# Nanobody recognition of a Nitriliruptor sigma factor

Target, a sigma factor from Nitriliruptor: MSRQEDRNDELLIAVGAGDHQALTILYGHVAGIVYANILRALHDGSRADTVTEEAFFEVWRRASRFDPSRTPAVIWILDLAHQLAAEHNRYDDARAAARPQGPGGGPQEPDDGPKEPGDGRRTTSASV

Starting nanobody, numbered sequentially along the chain: EVQLVESGGGLVQAGGSLRLSCVASGITISGRNMAWYRQPPGNERDWVATILPDGTYYADSVKGRFTVSRDNAKNTLYLQMNSLEPEDTATYYCWDLDSRIWGQGTLVTVSS

Structure prediction before any mutation:
């Protein structure tokens, strides 16, 4: 891991303690990497922007649960962003399946993720 | 359909090495965020390593001993595990961050 990631860990801990300036700095460090990876997942720049912004809103809400001994901050944030991206895809698939056109796919297995960045909800999924 | 199939686990003596493979189908792993996790017997699943297009990240407990890599031509993610210790005993899982799909796991047992 790089020294930048040690600094990101410290920033995320500070965000969990209510430090707005730390959030601004952390956003500057990692939002680009988050956006780039979410863009690859969604293939849509507008949706990737939305998910990236939602991810940092959730970072603010959940940062007090961050444990740097378990994962680095950048990985914690990226997993949260991918979780939100997956929710966007399921929402779009459900809307598509509700219209008179071909189905999106069969039942999906539940996926709870190996480590929840925050208050994880159990996801009962019928299809993926 | 996205599927991840891990292989390469087995019984190995402490100090030994193993190379785990995760063959993907239904996705192309090039440029994707992928990870290895492990679940020791009777314990929760722990993060091991993540590979991004821009770099790799490792848990402190495996740093310097484990290396994650991918072979895009074979659509396969690898975990090279060297200097294995009994504490590395676990079922190892491949994870694709985008599809949020786990493989079925491959058991690694390290005996002293």
């Amino acid at each position: 891991m790089s020294r930048q990631e040690d600094r990101n860990d410290e920033l995320l801990i500070a965000v969990g303690a209510g430090d707005h300036q730390a959030l601004t700095i952390l956003y500057g460090h990692v939002a680009g990497i988050v956006y780039a990876n979410i863009l690859r997942a969604l293939h849509d720049g507008s949706r990737a922007d939305t998910v990236t912004e939602e991810a940092f809103f959730e970072v603010w809400r959940r940062a007090s649960r961050f444990d740097p001994s378990r994962t680095p901050a950048v990985i914690w944030i990226l997993d949260l962003a991918h979780q939100l991206a997956a929710e966007h895809n399921r929402y779009d698939d459900a809307r598509a399946a509700a219209r008179p056109q071909g189905p999106g796919g069969g039942p999906q297995e539940p996926d709870d993720g190996p480590k929840e960045p925050g208050d994880g909800r159990r996801t009962t999924s019928a299809s993926v | 359909e996205v599927q991840l199939v891990e292989s390469g686990g087995g019984l190995v003596q402490a100090g030994g090495s193993l190379r785990l493979s995760c063959v993907a189908s239904g996705i192309t792993i090039s440029g994707r965020n992928m990870a290895w996790y492990r679940q020791p017997p009777g314990n929760e699943r722990d993060w091991v390593a993540t590979i991004l297009p821009d770099g790799t990240y490792y848990a402190d407990s495996v740093k310097g001993r484990f290396t994650v890599s991918r072979d895009n031509a074979k659509n396969t993610l690898y975990l090279q595990m060297n200097s294995l210790e009994p504490e590395d005993t676990a079922t190892y899982y491949c994870w694709d961050l985008d599809s949020r799909i786990w493989g079925q796991g491959t058991l690694v047992t390290v005996s002293s």

All structures and binding effects described here come from computation rather than measurement.

## 1. Y58R

Y58R leaves predicted binding essentially unchanged. Although the pose shifts, neither tyrosine nor arginine at this CDR2 position makes lasting contact with the target, which probably explains why the new charge matters so little. The starting design remains the running best.

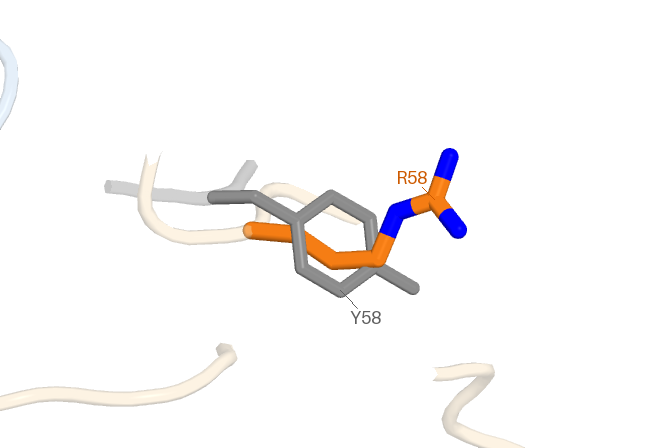
Y58R, with the old side chain gray and the new one orange; target residues, blue in the close-ups, are too distant to appear here. Here and below, any dashes link polar atoms that lie close in one sampled model; the text counts only contacts that most of the models share.

## 2. T50V/R100K

The T50V/R100K variant ranks far worse and is dropped. In the running best, T50 of CDR2 rests against target I75, while R100 of CDR3 forms a salt bridge with target D79 and lies along Q83 and A86. The variant cannot be placed reliably on the target, and this comparison alone does not separate the two substitutions.

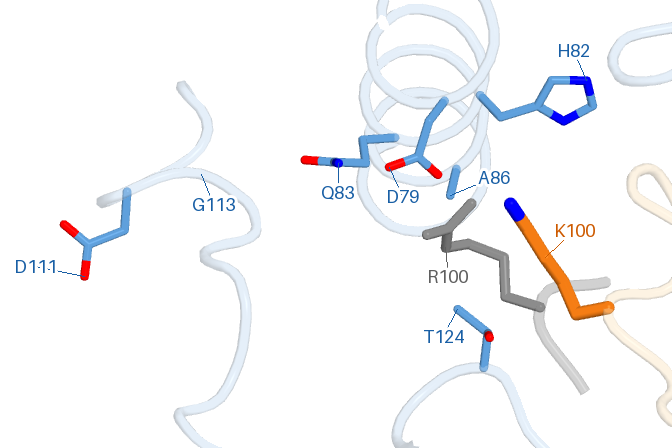
The R100K substitution of this pair, with target residues including D79, H82, Q83 and A86.

## 3. R100K

R100K alone greatly reduces predicted binding and is not kept. Again no dependable pose emerges, so this substitution could account for the previous result. Lysine preserves the positive charge, suggesting that the helix around target D79 also favors arginine's longer reach and its flat, hydrogen-bonding guanidinium group.

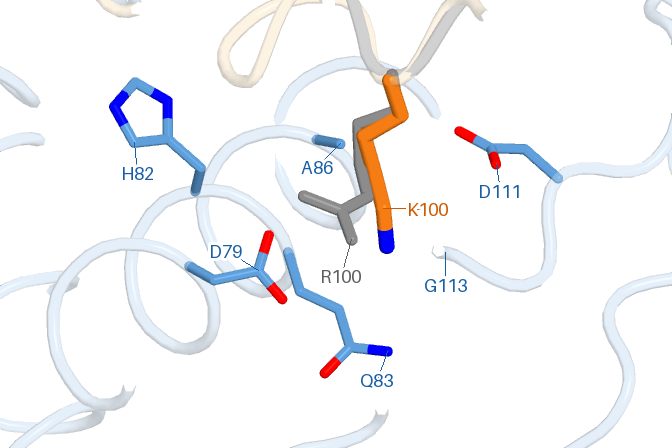
R100K laid onto the earlier design's pose, near target D79, H82, Q83 and A86.

## 4. L52G/Y57R

With L52G/Y57R, the modelled interaction gets much weaker. In the running best, these CDR2 residues cover a largely nonpolar surface: L52 meets target L78, and Y57 meets target E5, V74 and I75. Glycine removes a side chain and arginine replaces a ring with a charged group. Either could spoil the packing, but the variant's pose is too uncertain to tell, and both are discarded.

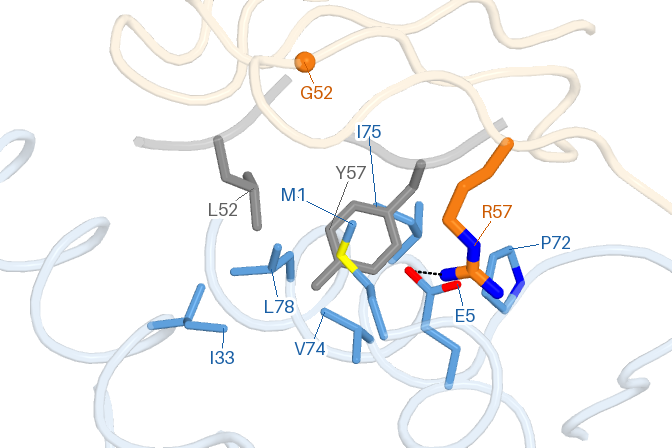
L52G and Y57R, with target residues including E5, V74, I75 and L78.

## 5. T50S

T50S is predicted to be very harmful. Serine retains threonine's hydroxyl but lacks its methyl group, and the variant has no well-defined binding mode. A reasonable inference is that this small nonpolar branch matters for the fit against target I75. The starting design is still the running best.

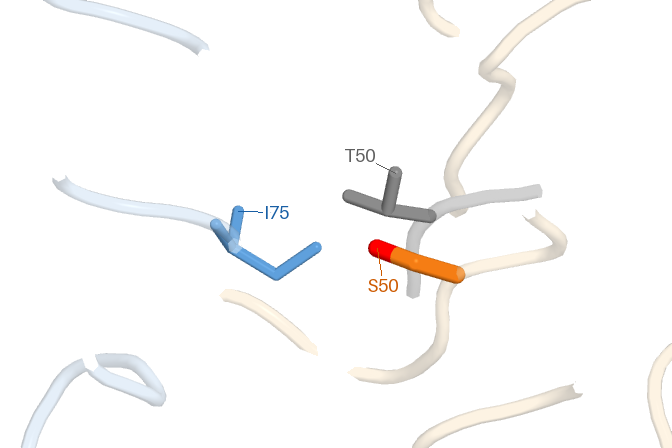
T50S beside target I75.

## 6. D98Q

D98Q improves predicted binding by a large margin. The original CDR3 aspartate simply touches target A41. In a shifted pose, glutamine keeps that contact and adds a hydrogen bond to the A41 backbone. Its longer, neutral side chain can donate to a backbone carbonyl, as a carboxylate cannot, which plausibly explains the gain. This variant becomes the running best.

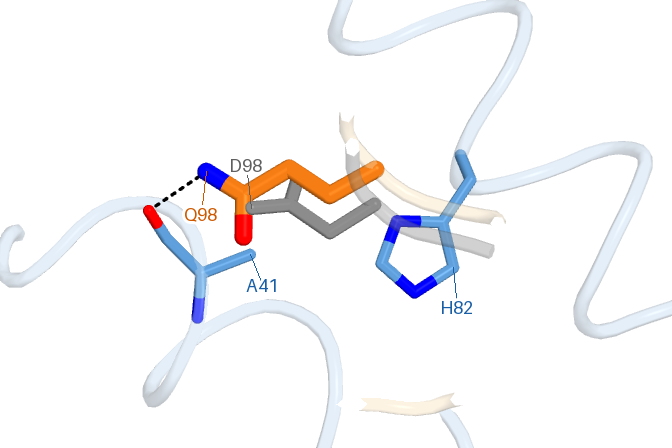
D98Q with target A41 and H82.

## 7. T50D

Adding T50D makes the design rank far worse. Aspartate puts a charge where threonine meets the hydrocarbon side chain of target I75, and no trustworthy pose results. Stripping water from a carboxylate without supplying a polar partner is costly, and may compound the loss of the methyl group. The binder keeps T50.

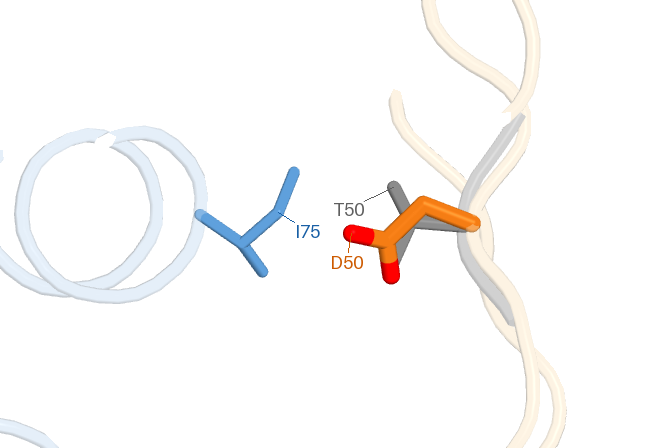
T50D laid onto the earlier design's pose, beside target I75.

## 8. R100Q

Predicted binding is reduced by R100Q. In the running best, arginine engages target D79 through both a salt bridge and a backbone hydrogen bond, and lies against Q83 and A86. Glutamine retains only the contact with Q83. A shorter, neutral side chain apparently cannot serve this acidic site as well, so arginine stays.

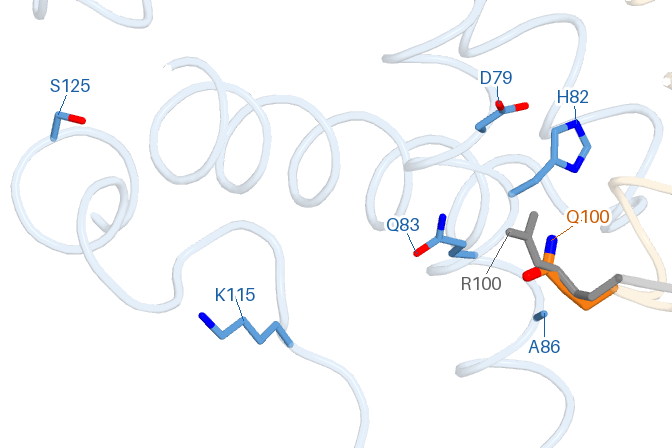
R100Q, with target residues including D79, H82, Q83 and A86.

## 9. D54E

D54E strengthens the modelled interaction. Aspartate at this CDR2 position has no persistent partner. As the pose adjusts, glutamate touches target I33, hydrogen-bonds to N37 and forms a salt bridge with R40. The charge is the same, so the benefit probably comes from the reach of an extra methylene group. The running best now carries D54E/D98Q.

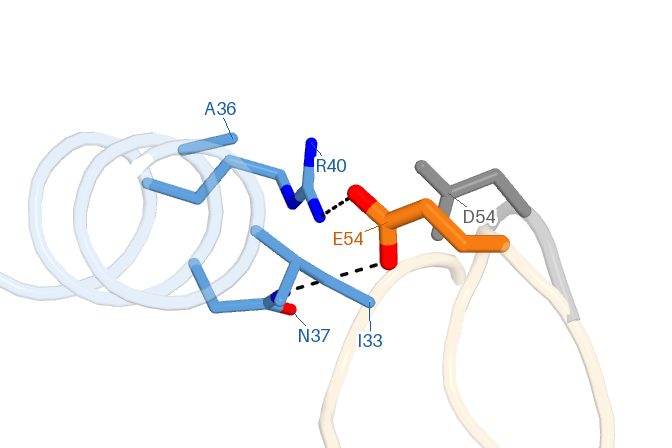
D54E with target I33, A36, N37 and R40.

## 10. G31R/S99T

The G31R/S99T variant ranks about level with the running best. G31 in CDR1 only grazes target R40, and its replacement brings another positive charge near that residue. Position 99 in CDR3 has no stable target contact as either serine or threonine. The pose moves, but the contacts do not explain why the like charges carry no evident cost. Neither substitution is retained.

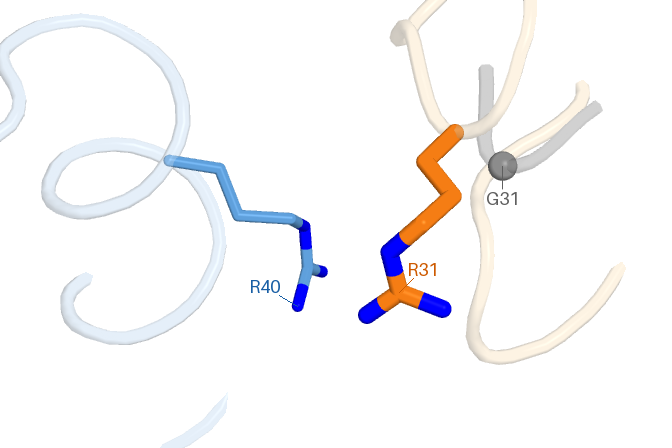
The G31R substitution of this pair, beside target R40.

## 11. Y57N/L97S

Y57N/L97S sharply reduces predicted binding and is set aside. In the running best, Y57 covers target M1, E5, V74 and I75, while L97 of CDR3 sits against target L78 and H82. With smaller, polar residues at both sites, the binder finds no convincing placement. Lost nonpolar packing is a likely cause, though each substitution's share is unknown.

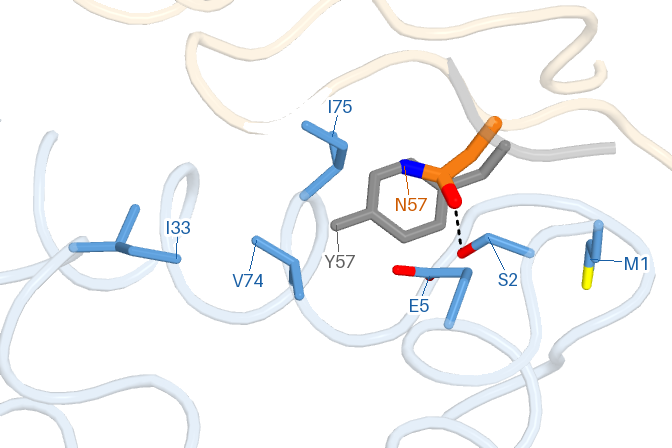
The Y57N substitution of this pair, with target residues including M1, E5, V74 and I75.

## 12. L97F

L97F is predicted to be harmless, with no clear benefit. Leucine contacts target L78 and H82, whereas the larger phenylalanine contacts I75, D79 and H82. The binder repositions, and its framework residue W47 loses touch with target I75. Gains and losses may simply cancel, and the running best stays as it is.

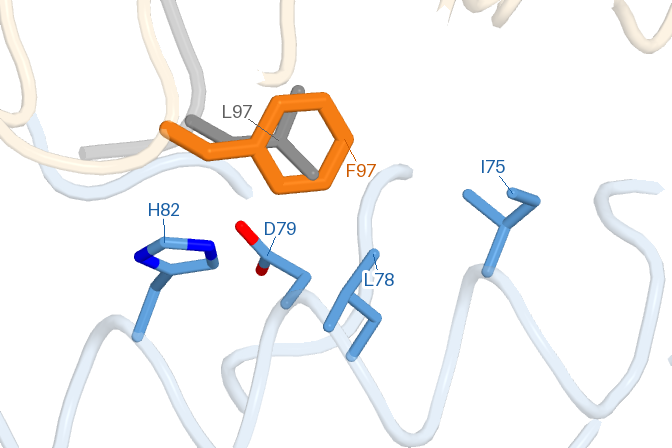
L97F with target I75, L78, D79 and H82.

## 13. N33T/L97F

Together, N33T/L97F rank better. In CDR1, N33 hydrogen-bonds to target N37 and H82; threonine keeps only the bond to N37. Binder F97 now spans target I75, L78, D79 and H82, and in the altered pose binder L52 moves from target L78 to I33.

Since L97F alone makes little difference, N33T appears to tip the balance, perhaps by leaving the ring more room near target H82. Whether it would help without phenylalanine is untested. Both substitutions join the running best.

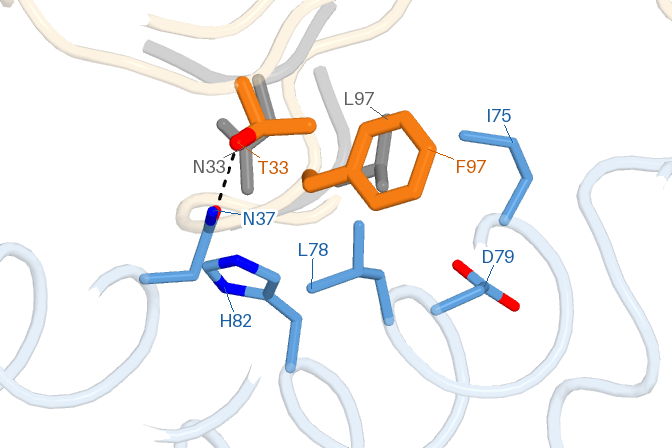
N33T and L97F with target N37, I75, L78, D79 and H82.

## 14. R100S

The modelled interaction gets weaker with R100S. Arginine at this stage pairs with target D79 and D111, bonds to the D79 backbone and lies along Q83 and A86. Serine maintains none of these contacts. The pose also changes, and binder Y37, W95 and W102 come away from target P114, suggesting that arginine helps hold a wider part of the interface in position. R100 is kept.

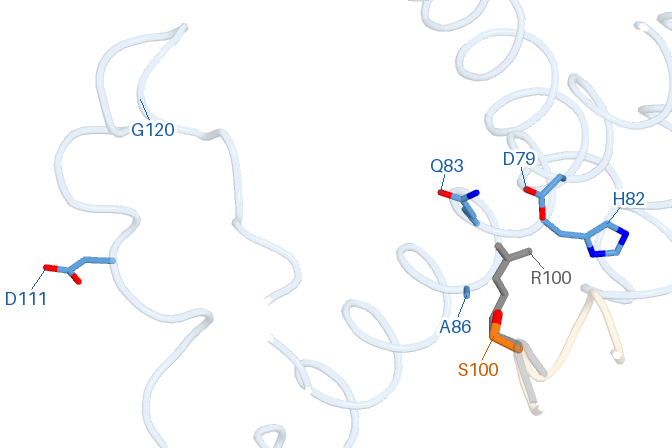
R100S, with target residues including D79, Q83, A86 and D111.

## 15. F97Y

Predicted binding is about the same after F97Y. With the added hydroxyl and a shift in pose, the ring stays against target D79 and H82 but leaves I75 and L78. Why this costs so little is not evident from the contacts. The running best retains phenylalanine.

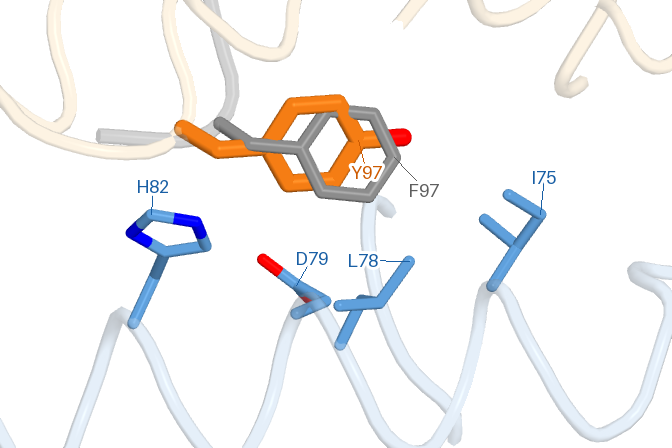
F97Y with target I75, L78, D79 and H82.

## 16. T50V/Y57M

T50V/Y57M is predicted to be harmful and is not carried forward. Valine, similar in shape to threonine, still meets target I75. Methionine keeps target E5 and I75 but exchanges V74 for P72. In the shifted pose, binder Y37 and W95 lose target P114, and binder F97 loses target L78. These indirect losses may explain the decline, which cannot be assigned to either substitution alone.

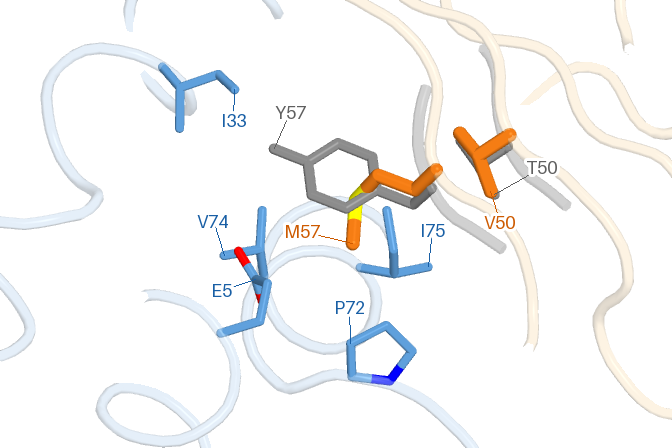
T50V and Y57M with target E5, I33, P72, V74 and I75.

## The final design and what the target favors

The overall best design carries N33T/D54E/L97F/D98Q. It ranks far better than the starting nanobody, and its interface is predicted with confidence.

Final sequence: EVQLVESGGGLVQAGGSLRLSCVASGITISGRTMAWYRQPPGNERDWVATILPEGTYYADSVKGRFTVSRDNAKNTLYLQMNSLEPEDTATYYCWDFQSRIWGQGTLVTVSS

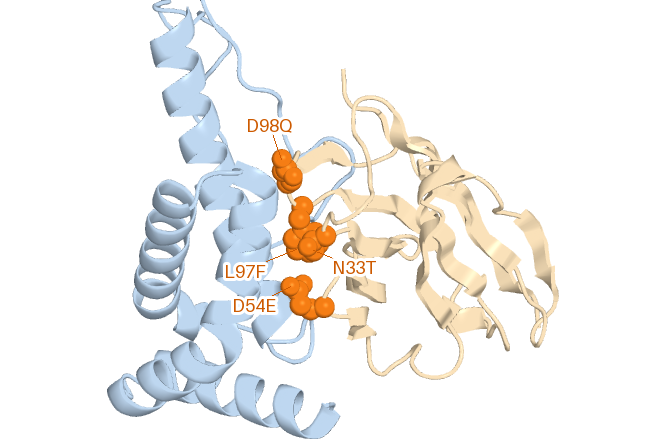
The whole final complex, with the target pale blue, the binder pale orange and the side chains that differ from the start as orange spheres.

The predictions favor nonpolar cover over the target helix bearing V74, I75 and L78, supplied by binder W47, T50, Y57 and F97. Threonine suits position 50 far better than serine or aspartate. Position 97 accepts leucine or an aromatic ring, with the best results when the ring accompanies binder T33. Alongside this patch, binder Y37, R45, Y93, W95 and W102 meet the target loop from P114 to G118, although none of them is tested by substitution.

At the polar sites, the predictions favor particular lengths and bonding groups. The binder does best with arginine at 100 for target D79 and D111, glutamine at 98 for the backbone of target A41, and glutamate at 54 for target R40.

The models argue against replacing binder R100, even with lysine, and against trimming T50 or making it acidic. They also disfavor every variant that replaces Y57, although each carries a second substitution. The changes tried at binder positions 58 and 99, which make no lasting contact with the target, bring no predicted gain.